Q: The target is the flagellar biosynthesis protein FliW from Arcobacteraceae.

Target sequence: MYDVKVPILGFDKIKNMNIKKLDNDFSILEIDSEDGTNMHLLSSNSIKSFDIDINEDFLKKMSIDEDTKISFYFSIVINNPISNSVVNLTAPIVVNEDKKLLGQYVIKDSNCLFTTMAELNT

Starting minibinder: SKAKIEKLLKELESADVEEAKKILDEIKEQIKKLIEELNEEELSDKQKKEIDKMWNKFQEGVLLMIKEGLDEKEAVARTQNTVAVIVELFKNN

Predicted complex (target, then binder):
Amino acid sequence: MYDVKVPILGFDKIKNMNIKKLDNDFSILEIDSEDGTNMHLLSSNSIKSFDIDINEDFLKKMSIDEDTKISFYFSIVINNPISNSVVNLTAPIVVNEDKKLLGQYVIKDSNCLFTTMAELNT
Amino acid sequence: SKAKIEKLLKELESADVEEAKKILDEIKEQIKKLIEELNEEELSDKQKKEIDKMWNKFQEGVLLMIKEGLDEKEAVARTQNTVAVIVELFKNN
Repeated sequence: MYDVKVPILGFDKIKNMNIKKLDNDFSILEIDSEDGTNMHLLSSNSIKSFDIDINEDFLKKMSIDEDTKISFYFSIVINNPISNSVVNLTAPIVVNEDKKLLGQYVIKDSNCLFTTMAELNT
Repeated sequence: SKAKIEKLLKELESADVEEAKKILDEIKEQIKKLIEELNEEELSDKQKKEIDKMWNKFQEGVLLMIKEGLDEKEAVARTQNTVAVIVELFKNN
């Protein structure tokens, strides 16, 4: 169970969520267990060379310092074949693994990156 | 515009692919209106094209998800999150 310190956008009233790992690449964000609202996530480990520059205000809210174990995830719309899946690179979900905190970070100076998984690896 | 988007998200919950396309097209236009309301200024042509590009890529993915009969609740949650992300990207501080 994770405490939401920076809102998952559109779900600001939900302060606790869970992340269920499916495999090394995919996970599920369990937003609301009562109504079964879930979103698939892609681990950043599945992305070849994506770097995220996070501002100090977000790091403070997430209690992140140099020694913190953190994980990054991207929202993904899973499709068949999997290569047609659409990944949101603009607003990664950041996890403090040590303290069980999560938040969504919006990269405001990005090129507005929604892309397919096929495009992501080329 | 916010209330209209919330109504459209509820309608999306039970939409088939044909209905979903119309709903998603309307949400795209309402997103632009909402941002203009929040900023108290019109979006530039460049900003509108950027929003269209992002939304059309997202819409392509979600419509395939709905057509294949995959998780309809996830399609709505994805749309809700994507609306909020685009608004956050283009609203003034």

A: All structures and effects here come from comparing computed models, and none is measured.

Q: Categorise the binder mutant A77L+E88I: affinity-enhancing, affinity-reducing or affinity-neutral.

A: Strongly affinity-reducing, by prediction. Both positions lie on the binder's fourth helix. Isoleucine at 88 gives up glutamate's salt bridge to target K108. Leucine at 77 extends from target M39 to F11 and T37, while neighbouring binder residues lose contacts. Lost charge pairing, crowding or both could be responsible.

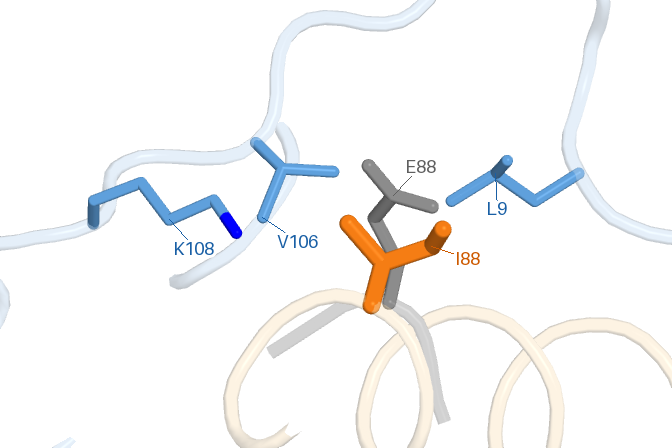
E88I beside target L9, V106 and K108, with the old side chain gray, the new one orange and target residues blue. Each close-up shows one of several predicted models, with close polar atoms joined by dashes; some don't hold up in repeat predictions, and the text doesn't count them.

Q: If we swap in M65F+Q80R, does the binder hold the target any differently?

A: Yes, it is predicted to hold on better, and this becomes the reference. Phenylalanine, on the third helix, keeps methionine's contacts with target V77 and N79. Arginine still lies against target G10 and F11 but lacks glutamine's hydrogen bond to the G10 backbone. These contacts offer no clear reason for the gain.

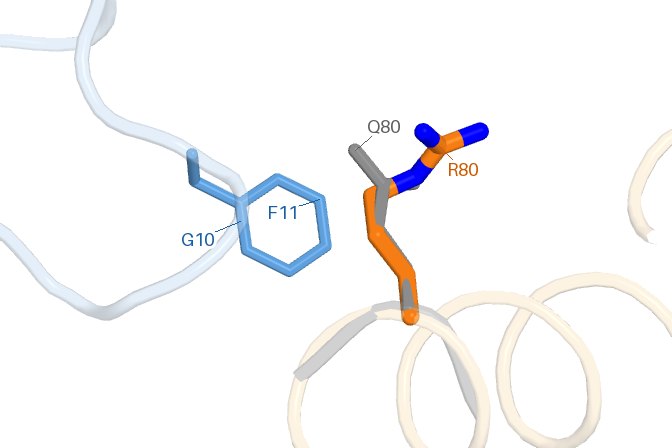
Q80R beside target G10 and F11.

Q: True or false: V62Q+K73I makes it a weaker binder.

A: False, it is predicted to bind more strongly, and both mutations join the reference. Position 62 only grazes target V77 either way. Position 73 trades its contacts with target D35, including a hydrogen bond, for packing against T37. Isoleucine may suit that threonine's methyl group, though neither mutation can take sole credit.

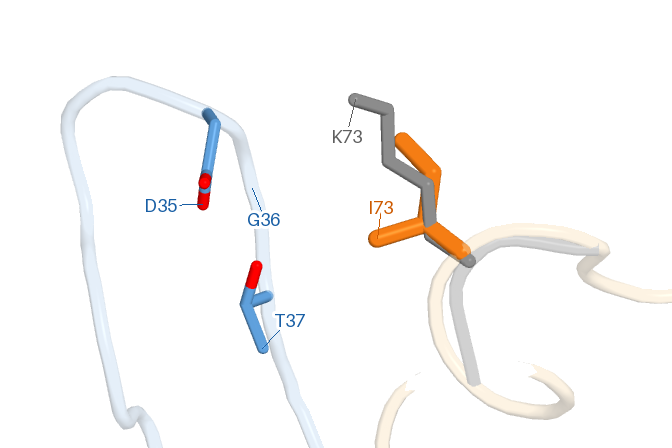
K73I beside target D35, G36 and T37.

Q: Does F58I+G61K make the binder stickier?

A: No, it is predicted to be far less sticky, and its placement is too uncertain to assign contacts. In the reference, binder F58 rests on target V77 and F114, and the backbone of binder G61 hydrogen-bonds to target N79. Shrinking the ring or putting a long side chain at that close approach could spoil the fit.

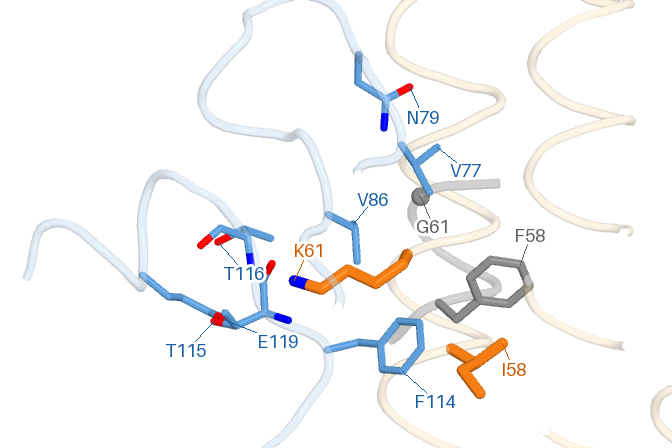
F58I+G61K laid onto the reference pose, near target V77, N79, V86 and F114.

Q: Is K57L a neutral change for binding?

A: Yes, it is predicted to be neutral, so the reference stands. Leucine loses the salt bridge to target E119, keeps touching F114 and adds V86 and T115. The extra packing may offset the lost charge pair.

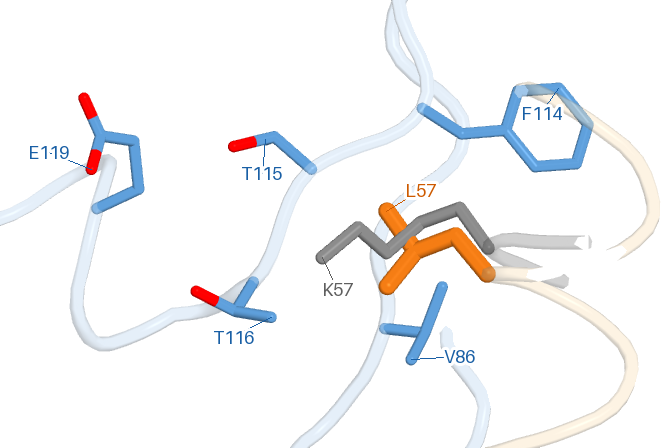
K57L beside target V86, F114, T115 and E119.

Q: How would you categorise E74D?

A: Affinity-reducing in the model. Binder E74 lies along target N38, M39 and H40, hydrogen-bonding to both the backbone and side chain of H40. Aspartate keeps only the side-chain bond. The charge is unchanged, so the shorter reach is the likely problem.

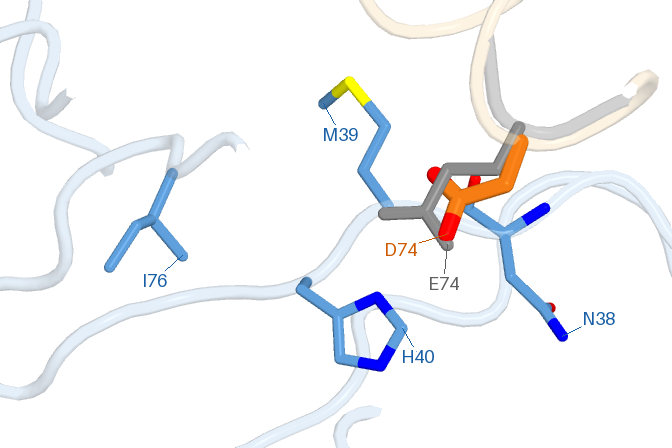
E74D beside target N38, M39 and H40.

Q: With K28R+Q62V swapped in, does the hold change?

A: Yes, the predicted hold weakens. Position 28, on the second helix, makes no lasting target contact, and the restored valine brushes target V77 just as glutamine does. The contacts leave this drop unexplained.

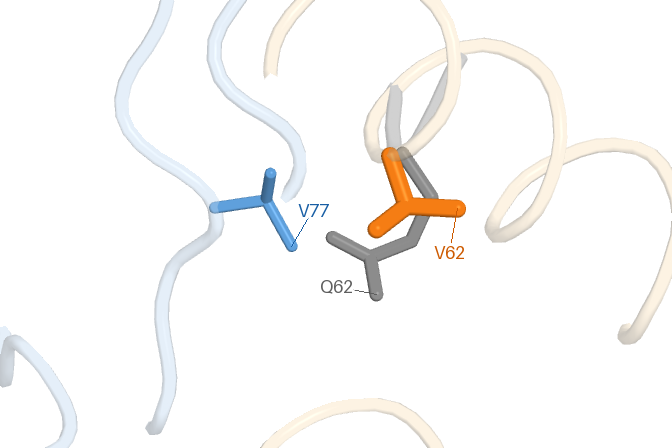
Q62V beside target V77.

Q: True or false: E74R+R80Y weakens binding.

A: True, predicted binding becomes much weaker. Arginine at 74 hydrogen-bonds to target N38 but loses both bonds to H40 and the packing against M39. Tyrosine at 80 keeps target F11 but leaves G10. Either loss could contribute.

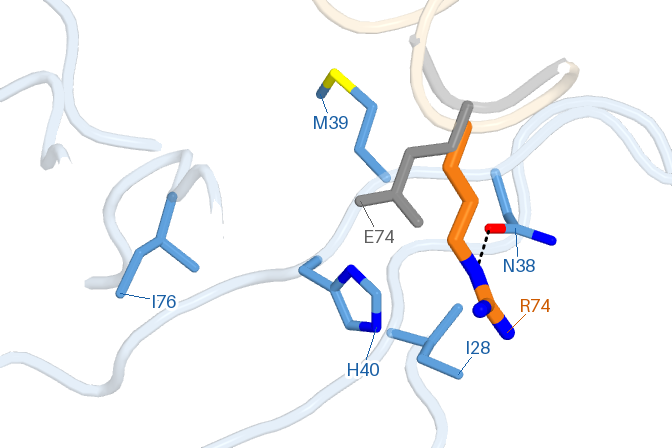
E74R beside target N38, M39 and H40.

Q: Is the binder stickier with Q62T+A84L?

A: No, it is expected to be about equally sticky. Threonine still only skims target V77, and leucine meets target L9 as alanine does. Meanwhile binder V85 loses L9 and binder N81 loses target M39, so the extra bulk may just redistribute packing.

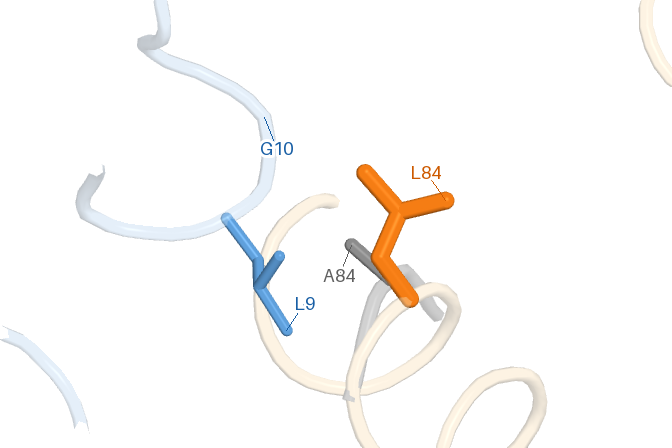
A84L beside target L9 and G10.

Q: Is K53M+F65S neutral?

A: Yes, neutral by prediction. Position 53 has no steady target contact either way. Serine at 65 loses the packing against target V77 but keeps the backbone hydrogen bond to N79, suggesting that the aromatic ring is dispensable.

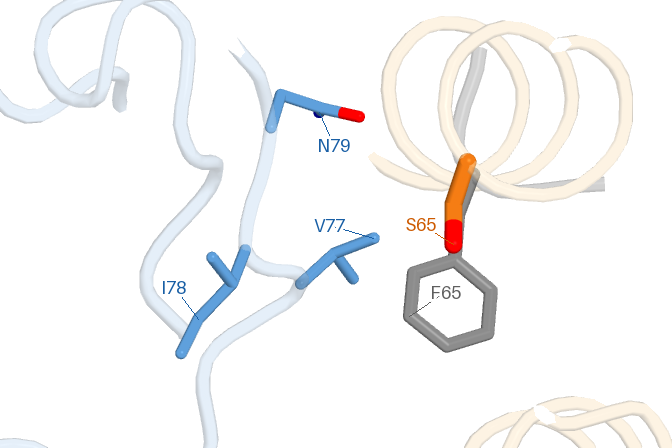
F65S beside target V77, I78 and N79.

Q: Which category does A84M fall into?

A: Affinity-neutral, as modelled. Like alanine and leucine, methionine touches only target L9. This position seems to have room for a larger side chain but no new partner for it.

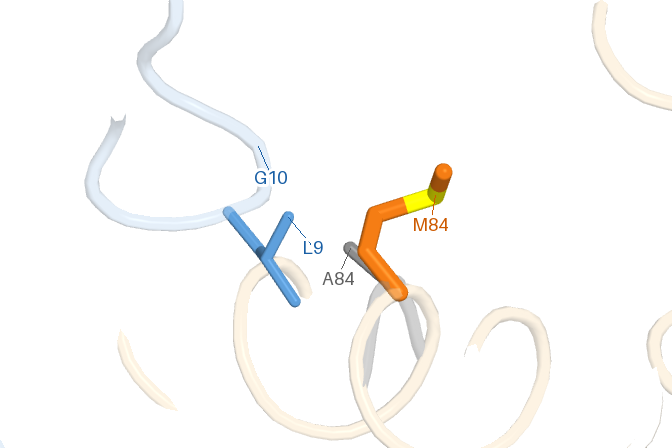
A84M beside target L9 and G10.

Q: If we swap in G61L+L89T, is the hold any different?

A: Yes, the binder is predicted to lose much of its hold. Leucine at 61 reaches target V86, but binder positions 61, 64 and 65 all lose their contacts with target N79, as though the added bulk pushes the helix away. Threonine at 89 also scarcely reaches target T90 and V106, which leucine packs against, so the cost may be shared.

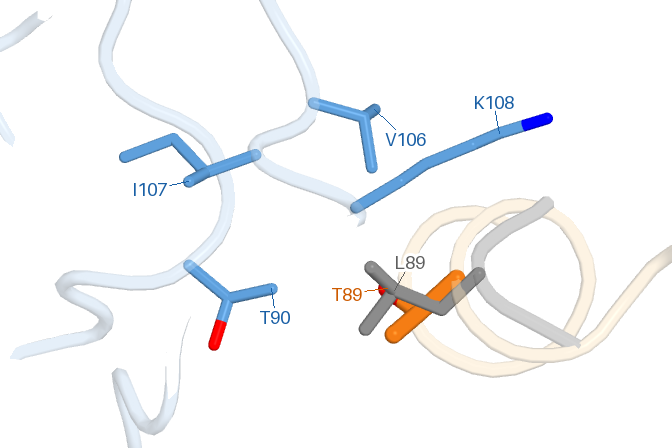
L89T beside target T90, V106, I107 and K108.

Q: True or false: A77Q makes it a weaker binder.

A: True, it is predicted to be weaker. Alanine sits lightly against target F11, T37, N38 and M39. Glutamine presses on F11 and T37, while binder I73 loses T37 and binder E74 loses N38. A larger side chain here appears to displace its neighbours.

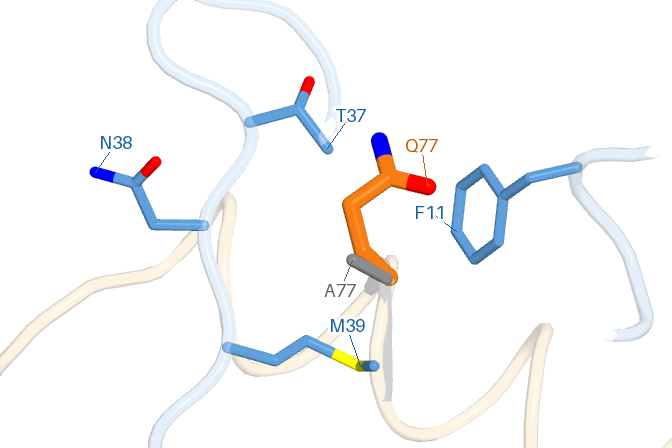
A77Q beside target F11, T37, N38 and M39.

Q: Does M54N+A77W make it stickier?

A: No, less sticky in the prediction. Asparagine keeps methionine's contact with target F114 and adds hydrogen bonds to the L113 and F114 backbone. Tryptophan reaches target F11, I14, I31 and T37, but binder N81 loses target M39. Crowding at 77 may outweigh the new contacts, although the loss of a hydrophobic residue at 54 could also matter.

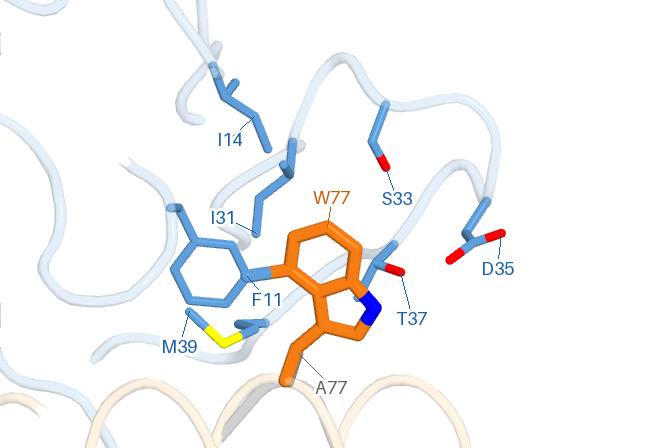
A77W beside target F11, I14, I31 and T37.

Q: Is L89K neutral as far as binding goes?

A: Yes, the model finds it neutral. Lysine keeps target T90, gives up V106 and hydrogen-bonds to the I107 backbone. Its long carbon chain and charged tip apparently make up for leucine's packing.

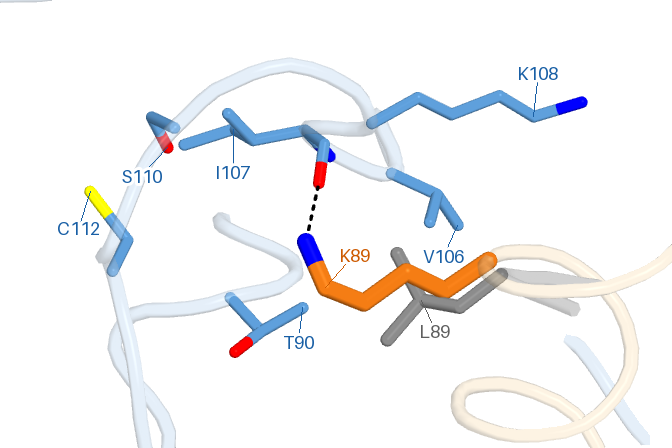
L89K beside target T90, V106 and I107.

Q: Categorise A77L+R80K.

A: Predicted to be affinity-reducing. Lysine retains arginine's contacts with target G10 and F11. Leucine packs against target F11, T37 and M39, but binder I73, E74 and N81 each lose a contact. That echoes the other enlargements at 77 and makes leucine the likelier cause.

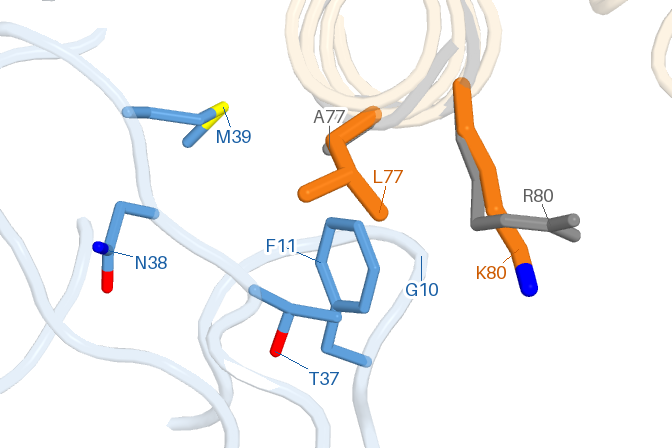
A77L+R80K beside target G10, F11, T37 and M39.

Q: Does swapping in R78Q change the hold?

A: Yes, the predicted hold improves, and this becomes the reference. Glutamine no longer packs against target I76 but keeps the hydrogen bond to its backbone, along with the M39 and V77 contacts. Binder A77 gains target M39, and binder L89 gains target K108. A shorter, uncharged side chain may let the helix settle better on this largely hydrophobic patch.

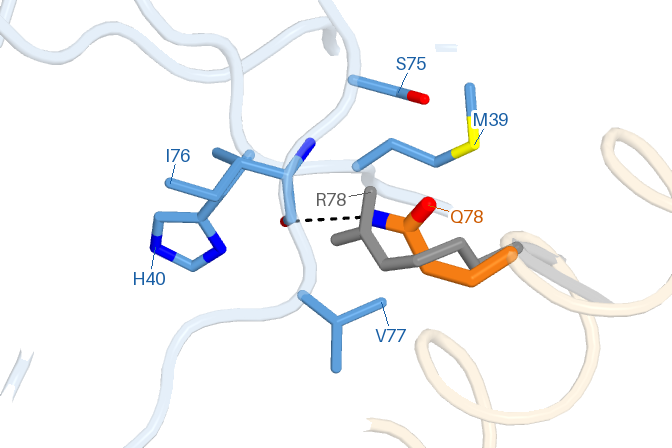
R78Q beside target M39, I76 and V77.

Q: True or false: K57I+E74K weakens binding.

A: False; predicted binding barely shifts, and the reference stays. Isoleucine exchanges the salt bridge to target E119 for packing against V86. Lysine at 74 loses the hydrogen bonds to target H40 but makes one to N38. Unlike aspartate or arginine, it still lies along N38, M39 and H40, so that packing may matter more than charge.

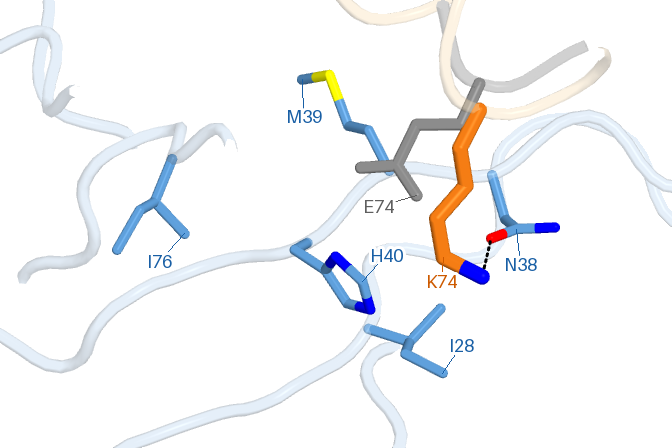
E74K beside target N38, M39 and H40.

Q: Which design comes out best overall?

A: The one carrying V62Q+M65F+K73I+R78Q+Q80R. It is predicted to bind far better than the start, with a confidently modelled interface.

Final sequence: SKAKIEKLLKELESADVEEAKKILDEIKEQIKKLIEELNEEELSDKQKKEIDKMWNKFQEGQLLFIKEGLDEIEAVAQTRNTVAVIVELFKNN

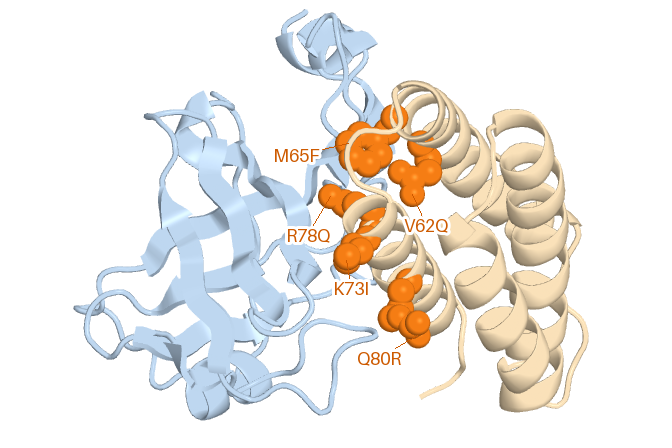
The final complex, with the target pale blue, the binder pale orange and side chains that differ from the start as orange spheres.

Q: What does this target want from a binder?

A: The predictions favor two helices pairing hydrophobic packing with well-placed hydrogen bonds. On the third helix, binder M54, K57 and F58 gather around target F114, while the backbone at 61 and 65 bonds to target N79. Keeping the ring at 58 and glycine at 61 looks safest, though both were changed only alongside other mutations.

On the fourth helix, the models favor a small residue at 77, glutamine over arginine at 78, and a side chain at 74 that can lie along target N38 to H40. Binder I73 against target T37 and binder R80 against target G10 and F11 each arrive in an improved pair. Binder N81 bonds to target L9 and Q104, binder V85 packs against target L9 and A91, and binder E88 pairs with target K108, a bridge probably worth keeping.

Positions 57, 65, 84 and 89 tolerate some substitution. The predictions argue against enlarging 77, shortening 74 to aspartate and, less certainly, adding bulk at 61, where even a new contact comes with the loss of those beside it.